# Side-chain requirements for a minibinder against an XRE family regulator

The target is an XRE family transcriptional regulator from Rhizobiaceae, and the sequence studied may be just one domain of it.

Target sequence: MSMTTPILHEVTKVSATQDVDVYIVNVDLTDMNGERYVCDYCSRPDDSFGLNPIIRAWLTDNPDFPIDPYVPPAEPTAEELRAMMPPISPRQLRLALVRNGHSLASVDAAISALPDGQEKEESQIAWEYGTSFERLSPTLQAVAGALQMAPESVDVMWSQALAI

The starting design, an 82-residue minibinder: MSEEVFQYYLKKFKSAKTKKEFKNDVKEYVKYLAKELNKPDPEAFIEKAEQKAKKRQEYLEIPSKAQKEDVIMYIIELIEKN

Predicted complex (target, then binder):
């Protein structure tokens, strides 16, 4: 079974990347199995395999072809980063609060001061019996609010707790 | 190397739907080919093959079928020459 040499039929778009001389090229090609299709192809200058040398020659022969600028991915927001933080154990949470200057009595008082109702009772249950705490859990947010902890201070505490 | 086994792995590469699937397919082929060619340390090739695959994915969600061809040909040359 012979493998065919890939064929470059057309380049329709060239986009820059953050790496110098590395491009995303939209190409119409026939691949080594004889299949024809259009795809994006990441072309690097020092790769001698497959279609890449053909694409590199094309780029050299077409220096005036327009190159779209690199658009970096959007940076995640602070809330997106918080959602990705790993959970911590009850031991980690209690130690981290104490090490950040918050007595366990002050945490108990903060929970007790919540408005009476289902949310207060669920926070008491989560605090006393929970086996895992999420960075964005309602209990943690209520406690942090009552202790007047800025979200950034909670982020730092969370990082410290993960290391315990 | 058997043409039938090469086509099996090439089809496996081309049908991977995620970066994780493709990375695992690359590792599997490296181990197979290194063993087939009696290389004493198949693990020595995995890092280079995975780096080649990673560079093909860096600016794409997943490499195109044509780029997966490049990766399999690189793996063959890497293992045959070393």
């Amino acid at each position: 079974m012979s493998m065919t040499t890939p064929i470059l039929h057309e380049v329709t778009k060239v986009s820059a990347t953050q790496d110098v001389d590395v491009y995303i090229v939209n190409v119409d090609l026939t691949d080594m199995n004889g299949e024809r299709y259009v795809c994006d192809y990441c072309s690097r200058p020092d790769d001698s395999f497959g279609l890449n040398p053909i694409i590199r020659a094309w780029l050299t022969d077409n220096p005036d072809f327009p190159i779209d600028p690199y658009v970096p991915p959007a940076e995640p927001t602070a809330e997106e980063l918080r959602a990705m933080m790993p959970p911590i154990s009850p031991r980690q949470l209690r130690l981290a609060l104490v090490r950040n200057g918050h007595s366990l009595a002050s945490v108990d008082a903060a929970i007790s001061a919540l408005p009476d109702g289902q949310e207060k009772e669920e926070s008491q249950i989560a605090w006393e019996y929970g086996t895992s705490f999420e960075r964005l859990s309602p209990t943690l947010q209520a406690v942090a609010g009552a202790l007047q902890m800025a979200p950034e201070s909670v982020d730092v505490m969370w990082s410290q707790a993960l290391a315990i | 190397m058997s043409e039938e086994v090469f086509q099996y792995y090439l089809k496996k590469f081309k049908s991977a739907k995620t970066k994780k699937e493709f990375k695992n397919d690359v590792k599997e082929y490296v181990k197979y080919l290194a063993k087939e060619l009696n290389k004493p340390d198949p693990e020595a090739f995995i890092e280079k093959a995975e780096q080649k695959a990673k560079k093909r994915q860096e600016y794409l969600e997943i490499p195109s079928k044509a780029q997966k061809e490049d990766v399999i040909m690189y793996i063959i040359e890497l293992i045959e020459k070393n």

The binding site spans target strands bearing I24, L29, D31, E35, Y37 and C39 to C42, together with loops that supply M3, T17 to D19, M32, N33, R44, D47 and F49. All structures here are modelled, and every verdict on binding is a prediction drawn from the modelled interface rather than a measurement. Each candidate adds mutations to the running best binder, initially the starting design, and is compared with it.

## 1. L10Y and E77L

In the binder's first helix, L10 packs against target M32, while E77 in the fourth helix rests on target F49. The L10Y/E77L variant is predicted to lose affinity and is set aside.

Y10 lies against target N33 instead, and L77 still meets F49. Binder K14 loses its hydrogen bond to N33 but gains a salt bridge to target E35. The bulkier tyrosine may fit poorly, although these mixed changes do not identify a cause.

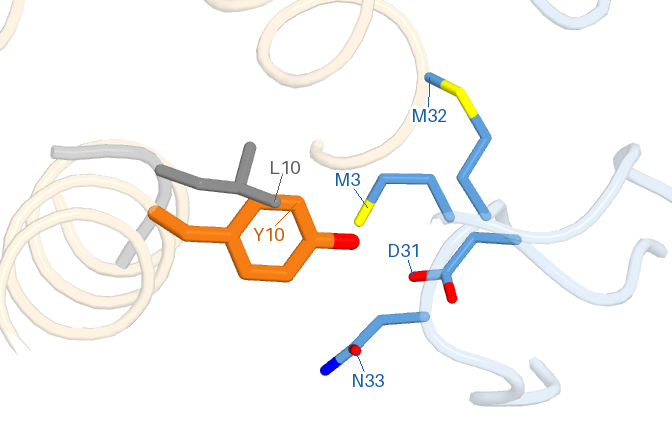
L10Y near target M3, D31, M32 and N33, with the old side chain in gray, the new one in orange and target residues in blue. Here and below, any dashes link polar atoms that lie close in one sampled model; only those that persist from model to model count as bonds in the text.

## 2. D70M and Y74I

Both positions lie in the fourth helix and contact target F49, and D70 also hydrogen-bonds to target Y41. According to the modelling, D70M with Y74I likely disfavors complex formation to a large degree, so the starting design stays.

The binder cannot be placed reliably, which leaves no new contacts to interpret. Removing a hydrogen-bonding carboxylate and an aromatic ring together may deprive this helix of its footing.

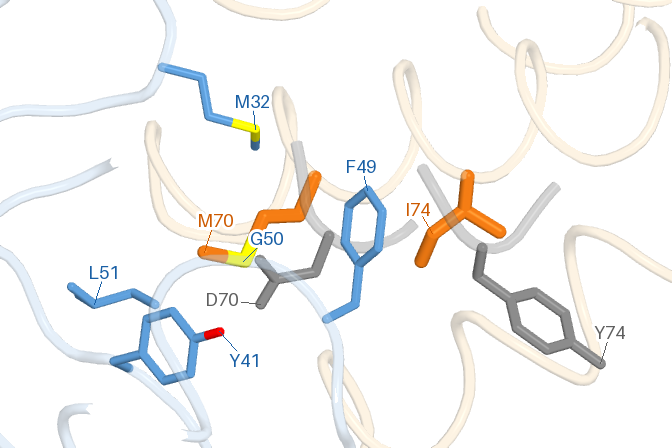
D70M and Y74I with target M32, Y41, F49, G50 and L51.

## 3. K65R and M73F

On the same helix, K65 forms a salt bridge with target E35 and leans on Y37, while M73 touches target M32. The prediction marks K65R/M73F as probably a better binder, and it becomes the running best.

R65 keeps both partners of the lysine. F73 retains M32 and also reaches target M1 and M3, while binder E3 gains hydrogen bonds to the target's N-terminal backbone. A broad ring plausibly suits this cluster of flexible methionines, but the two mutations share the result.

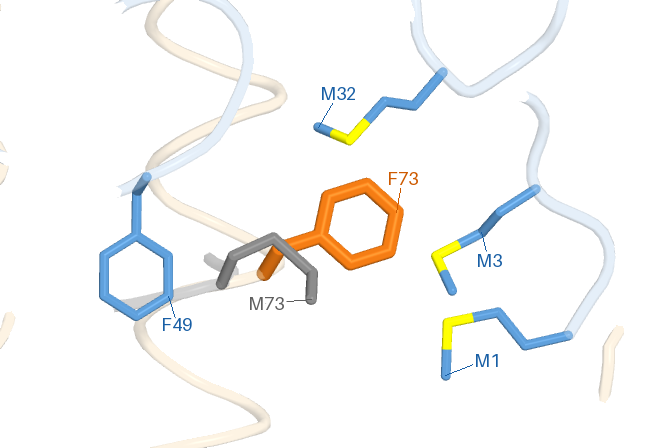
M73F among target M1, M3, M32 and F49.

## 4. R56N and E69V

R56, in the third helix, forms a salt bridge with target D47 and hydrogen bonds to Y41 and the F49 backbone. E69, in the fourth, hydrogen-bonds to the backbone of target M32 and N33 but sits close to the like charge of D31. The R56N/E69V variant is expected to gain affinity, and both mutations are carried forward.

N56 only grazes target C42 and D47, while V69 packs against D31 and M32. Binder K55 gains a salt bridge to target D46, and K14 loses one to D31. Relief of charge repulsion may outweigh the polar bonds surrendered, though neither mutation is tested alone.

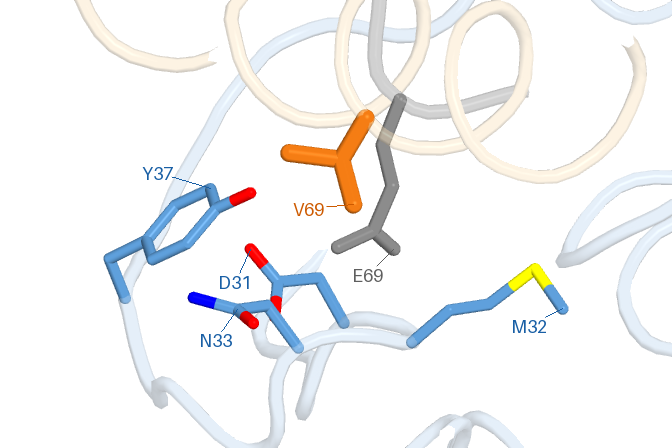
E69V beside target D31, M32, N33 and Y37.

## 5. L60S and Q67N

L60, in the loop before the fourth helix, covers target I24 and C42. Nearby, Q67 packs on target Y41 and C42 and hydrogen-bonds to the C42 backbone. In the model, L60S with Q67N likely leaves complex formation unaffected, and the running best is unchanged.

S60 has no lasting partner, whereas the shorter amide of N67 preserves the backbone bond and the Y41 contact. The leucine's packing appears dispensable, at least in this combination.

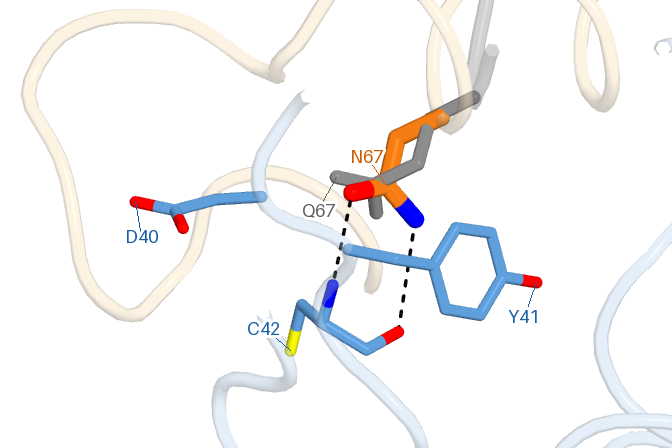
Q67N alongside target D40, Y41 and C42.

## 6. E58D and I76L

The loop residue E58 pairs with target R44 while lying near the acidic D19, and I76 in the fourth helix touches target M1. Computationally, E58D/I76L is probably a neutral change, and it is not adopted.

The shorter D58 scarcely reaches R44, and L76 keeps the M1 contact. Both mutations conserve side-chain chemistry, and any weakening of the salt bridge may be offset by less repulsion from D19.

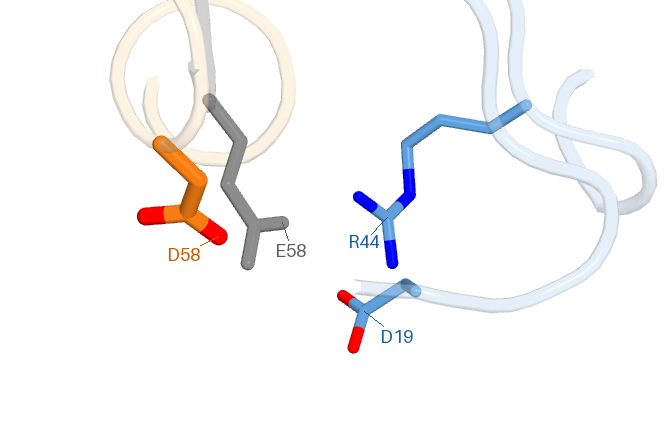
E58D with target D19 and R44.

## 7. E3M and V69H

E3, in the first helix, touches target M1 and hydrogen-bonds to its backbone, while V69 rests on target D31 and M32. The E3M/V69H variant is predicted to keep the affinity of the running best, which stays in place.

The methionine at binder position 3 retains only the packing. H69 keeps the valine's partners, reaches target L51 and hydrogen-bonds to the M32 backbone. Position 69 thus seems to accept polar as well as nonpolar side chains, both of these lacking a negative charge.

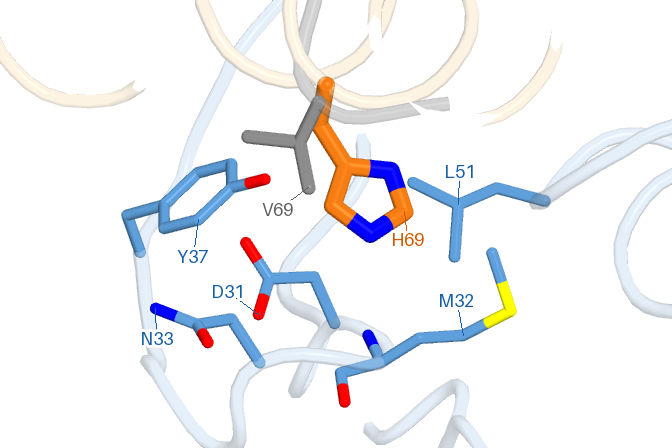
V69H near target D31, M32, N33, Y37 and L51.

## 8. S64I and F73H

The loop residue S64 hydrogen-bonds to the backbone of target D40, and F73 now nestles among target M3, M32, N33 and F49. The calculation suggests that S64I with F73H leaves complex formation unaffected, so neither is retained.

I64 trades the hydrogen bond for packing on target C39. H73 still contacts M3, M32 and F49 and forms a hydrogen bond to N33, suggesting that a smaller, more polar ring can serve here.

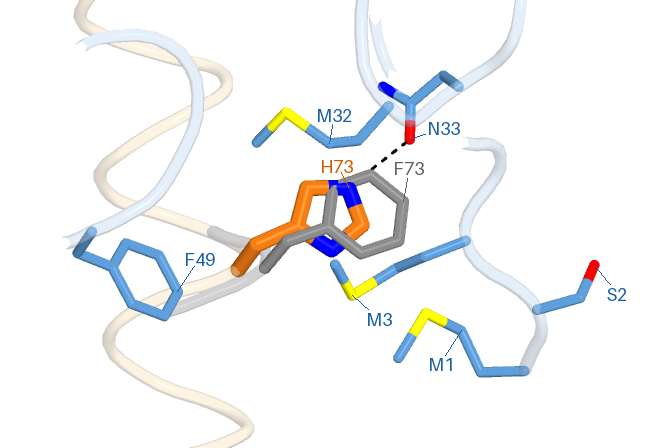
F73H amid target M1, S2, M3, M32, N33 and F49.

## 9. E58D and R65G

E58 pairs with target R44, and R65 pairs with target E35 while lying against Y37. The model rates E58D/R65G as probably a worse binder, and the running best stands.

D58 keeps its salt bridge this time, but G65 loses E35 and hardly meets Y37. Glycine also tends to destabilize helices. Since E58D is tolerated in candidate 6, R65G is the likelier cause, although it is not isolated.

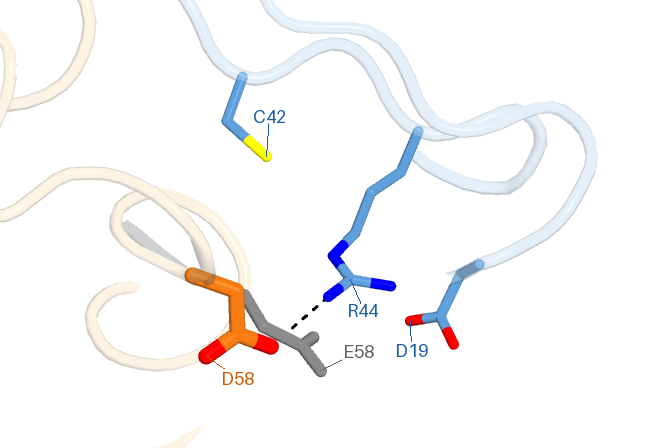
E58D with target D19, C42 and R44.

## 10. A66D and D70S

In the fourth helix, A66 fits against target L29, Y37 and Y41, with a backbone hydrogen bond to Y37. D70 touches target G50 and hydrogen-bonds to Y41 and the L51 backbone. The A66D/D70S variant is predicted to lose a great deal of affinity and is discarded.

D66 takes over the bonds to Y41 and L51, while S70 merely touches target F49. However, the carboxylate now sits against the hydrophobic L29 and the acidic D31. Shedding water and meeting a like charge may cost more than those bonds return.

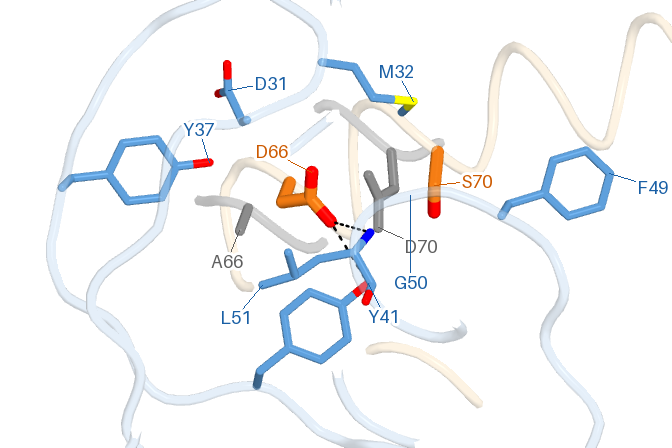
A66D and D70S with target D31, M32, Y37, Y41, F49, G50 and L51.

## 11. Q67L and F73S

Q67 hydrogen-bonds to the backbone of target C42 and packs on Y41 and C42, while F73 spans target M3, M32, N33 and F49. Q67L with F73S is computed to disfavor complex formation, and the pair is not kept.

L67 retains only Y41, and S73 only F49. The tolerated N67 and H73 preserve, respectively, the backbone bond and a ring against the methionines, so losing either feature could account for the decline.

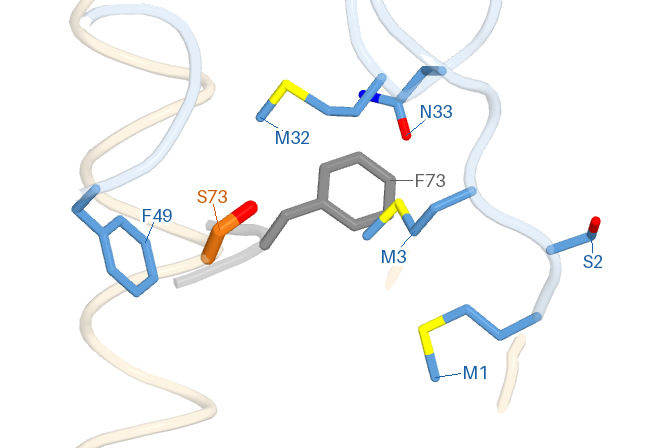
F73S near target M1, S2, M3, M32, N33 and F49.

## 12. E58D and S64G

Within the binder's loop, E58 engages target R44 and S64 bonds to the backbone of target D40. The prediction for E58D/S64G is a probably neutral change, leaving the running best as it is.

D58 maintains the salt bridge, while G64 only brushes D40. As with S64I, the serine's hydrogen bond appears expendable.

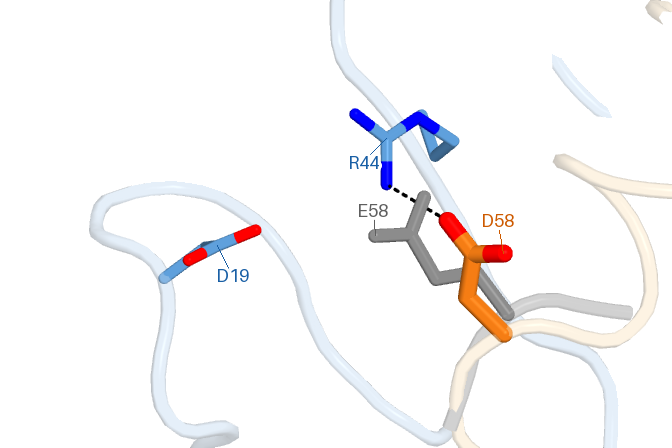
E58D beside target D19 and R44.

## 13. D70R and Y74F

D70 hydrogen-bonds to target Y41 and the L51 backbone, and Y74 lies on target F49. The D70R/Y74F variant is expected to lose affinity, so it is not carried forward.

F74 still covers F49. R70 keeps a bond to Y41, pairs with target D47 and bonds to the F49 backbone, yet the L51 bond disappears, as does the packing of binder A66 on Y41. The long arginine may disturb a fit that suits aspartate, though the missing tyrosine hydroxyl could also matter.

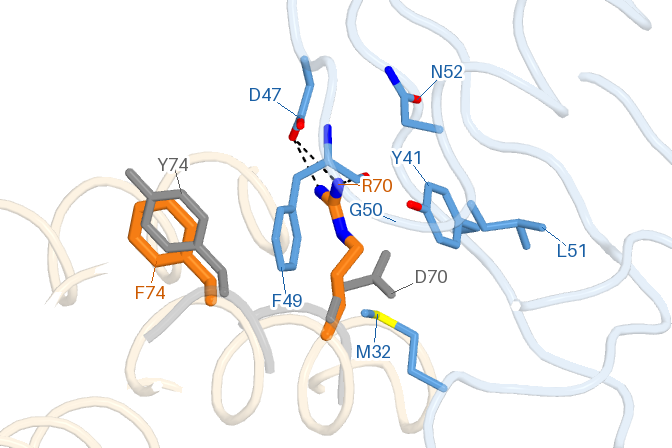
D70R and Y74F with target M32, Y41, D47, F49, G50, L51 and N52.

## 14. F6I and E58W

F6, in the first helix, touches target M1, and E58 forms its salt bridge to target R44. In the model, F6I with E58W likely disfavors complex formation, and the running best is retained.

I6 still meets M1, but binder E3 loses its hold on that residue. W58 makes little contact with R44 and, unlike aspartate, offers it no opposite charge. Either loss could contribute.

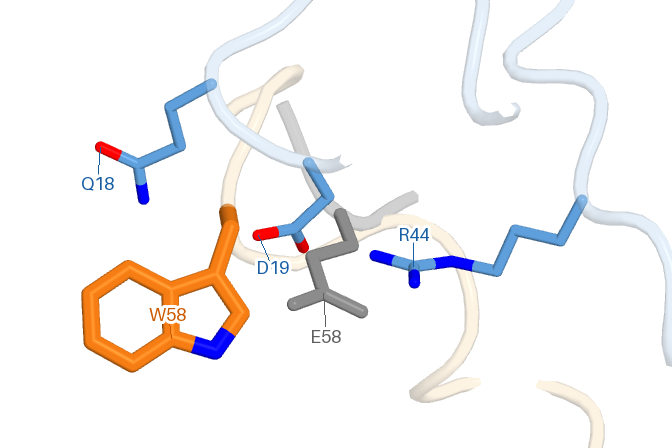
E58W near target Q18, D19 and R44.

## 15. Q7A and Y74W

Q7, in the first helix, by now only skims target N33, while Y74 rests on target F49. The prediction rates Q7A/Y74W as probably a better binder, making it the running best.

A7 has no persistent target contact, and W74 keeps F49 as its partner. The larger indole may cover F49 more fully, and alanine may stabilize its helix, but the contacts alone do not explain the gain.

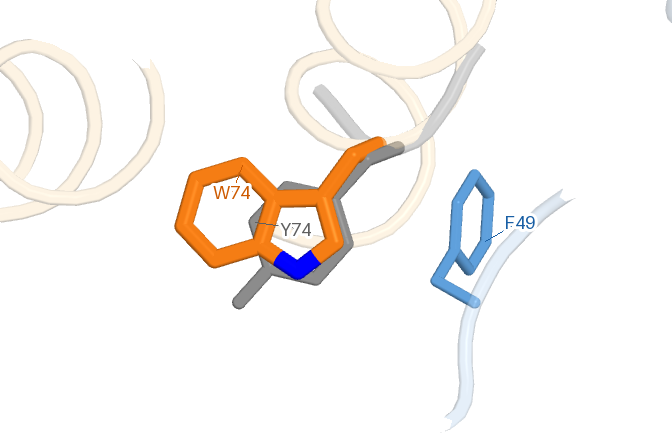
Y74W against target F49.

## The best design and what the target favors

Candidate 15 is the best design overall, carrying Q7A, R56N, K65R, E69V, M73F and Y74W. It is predicted to bind far better than the starting design, with a confidently modelled interface.

Final sequence: MSEEVFAYYLKKFKSAKTKKEFKNDVKEYVKYLAKELNKPDPEAFIEKAEQKAKKNQEYLEIPSRAQKVDVIFWIIELIEKN

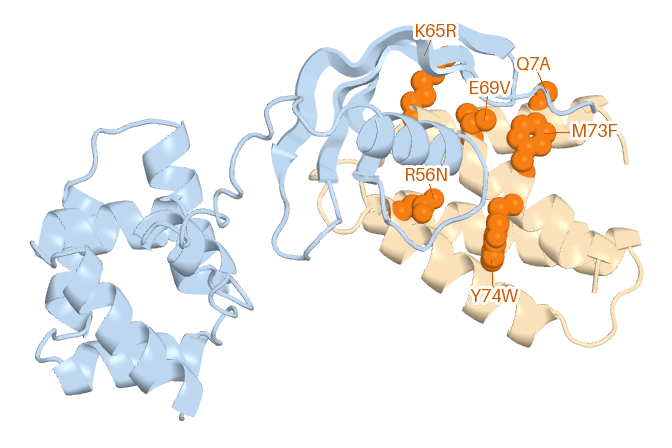
The final complex, with the target in pale blue, the binder in pale orange and side chains that differ from the start as orange spheres.

The predictions favor an interface carried by the binder's fourth helix and the preceding loop, with the caveat that all mutations come in pairs. Along that helix, they favor a long basic residue at 65 for target E35 and Y37, a small nonpolar one at 66 against L29, Y37 and Y41, and an amide at 67 for the C42 backbone. Position 69 does best without a negative charge beside target D31, and aspartate at 70 bonds to target Y41 and L51. Rings are preferred at 73, against target M3 and M32, and at 74, where the best design sets tryptophan on F49.

In the loop, an acid at 58 complements target R44. Binder Y59 lies across target T17 to D19, V22 and I24, but its importance is untested, while positions 60 and 64 appear permissive.

The predictions argue against replacing D70, since every candidate that does so fares worse, even with added contacts. They also caution against an acid at 66, glycine at 65, tryptophan at 58, and giving up the amide at 67 together with the ring at 73.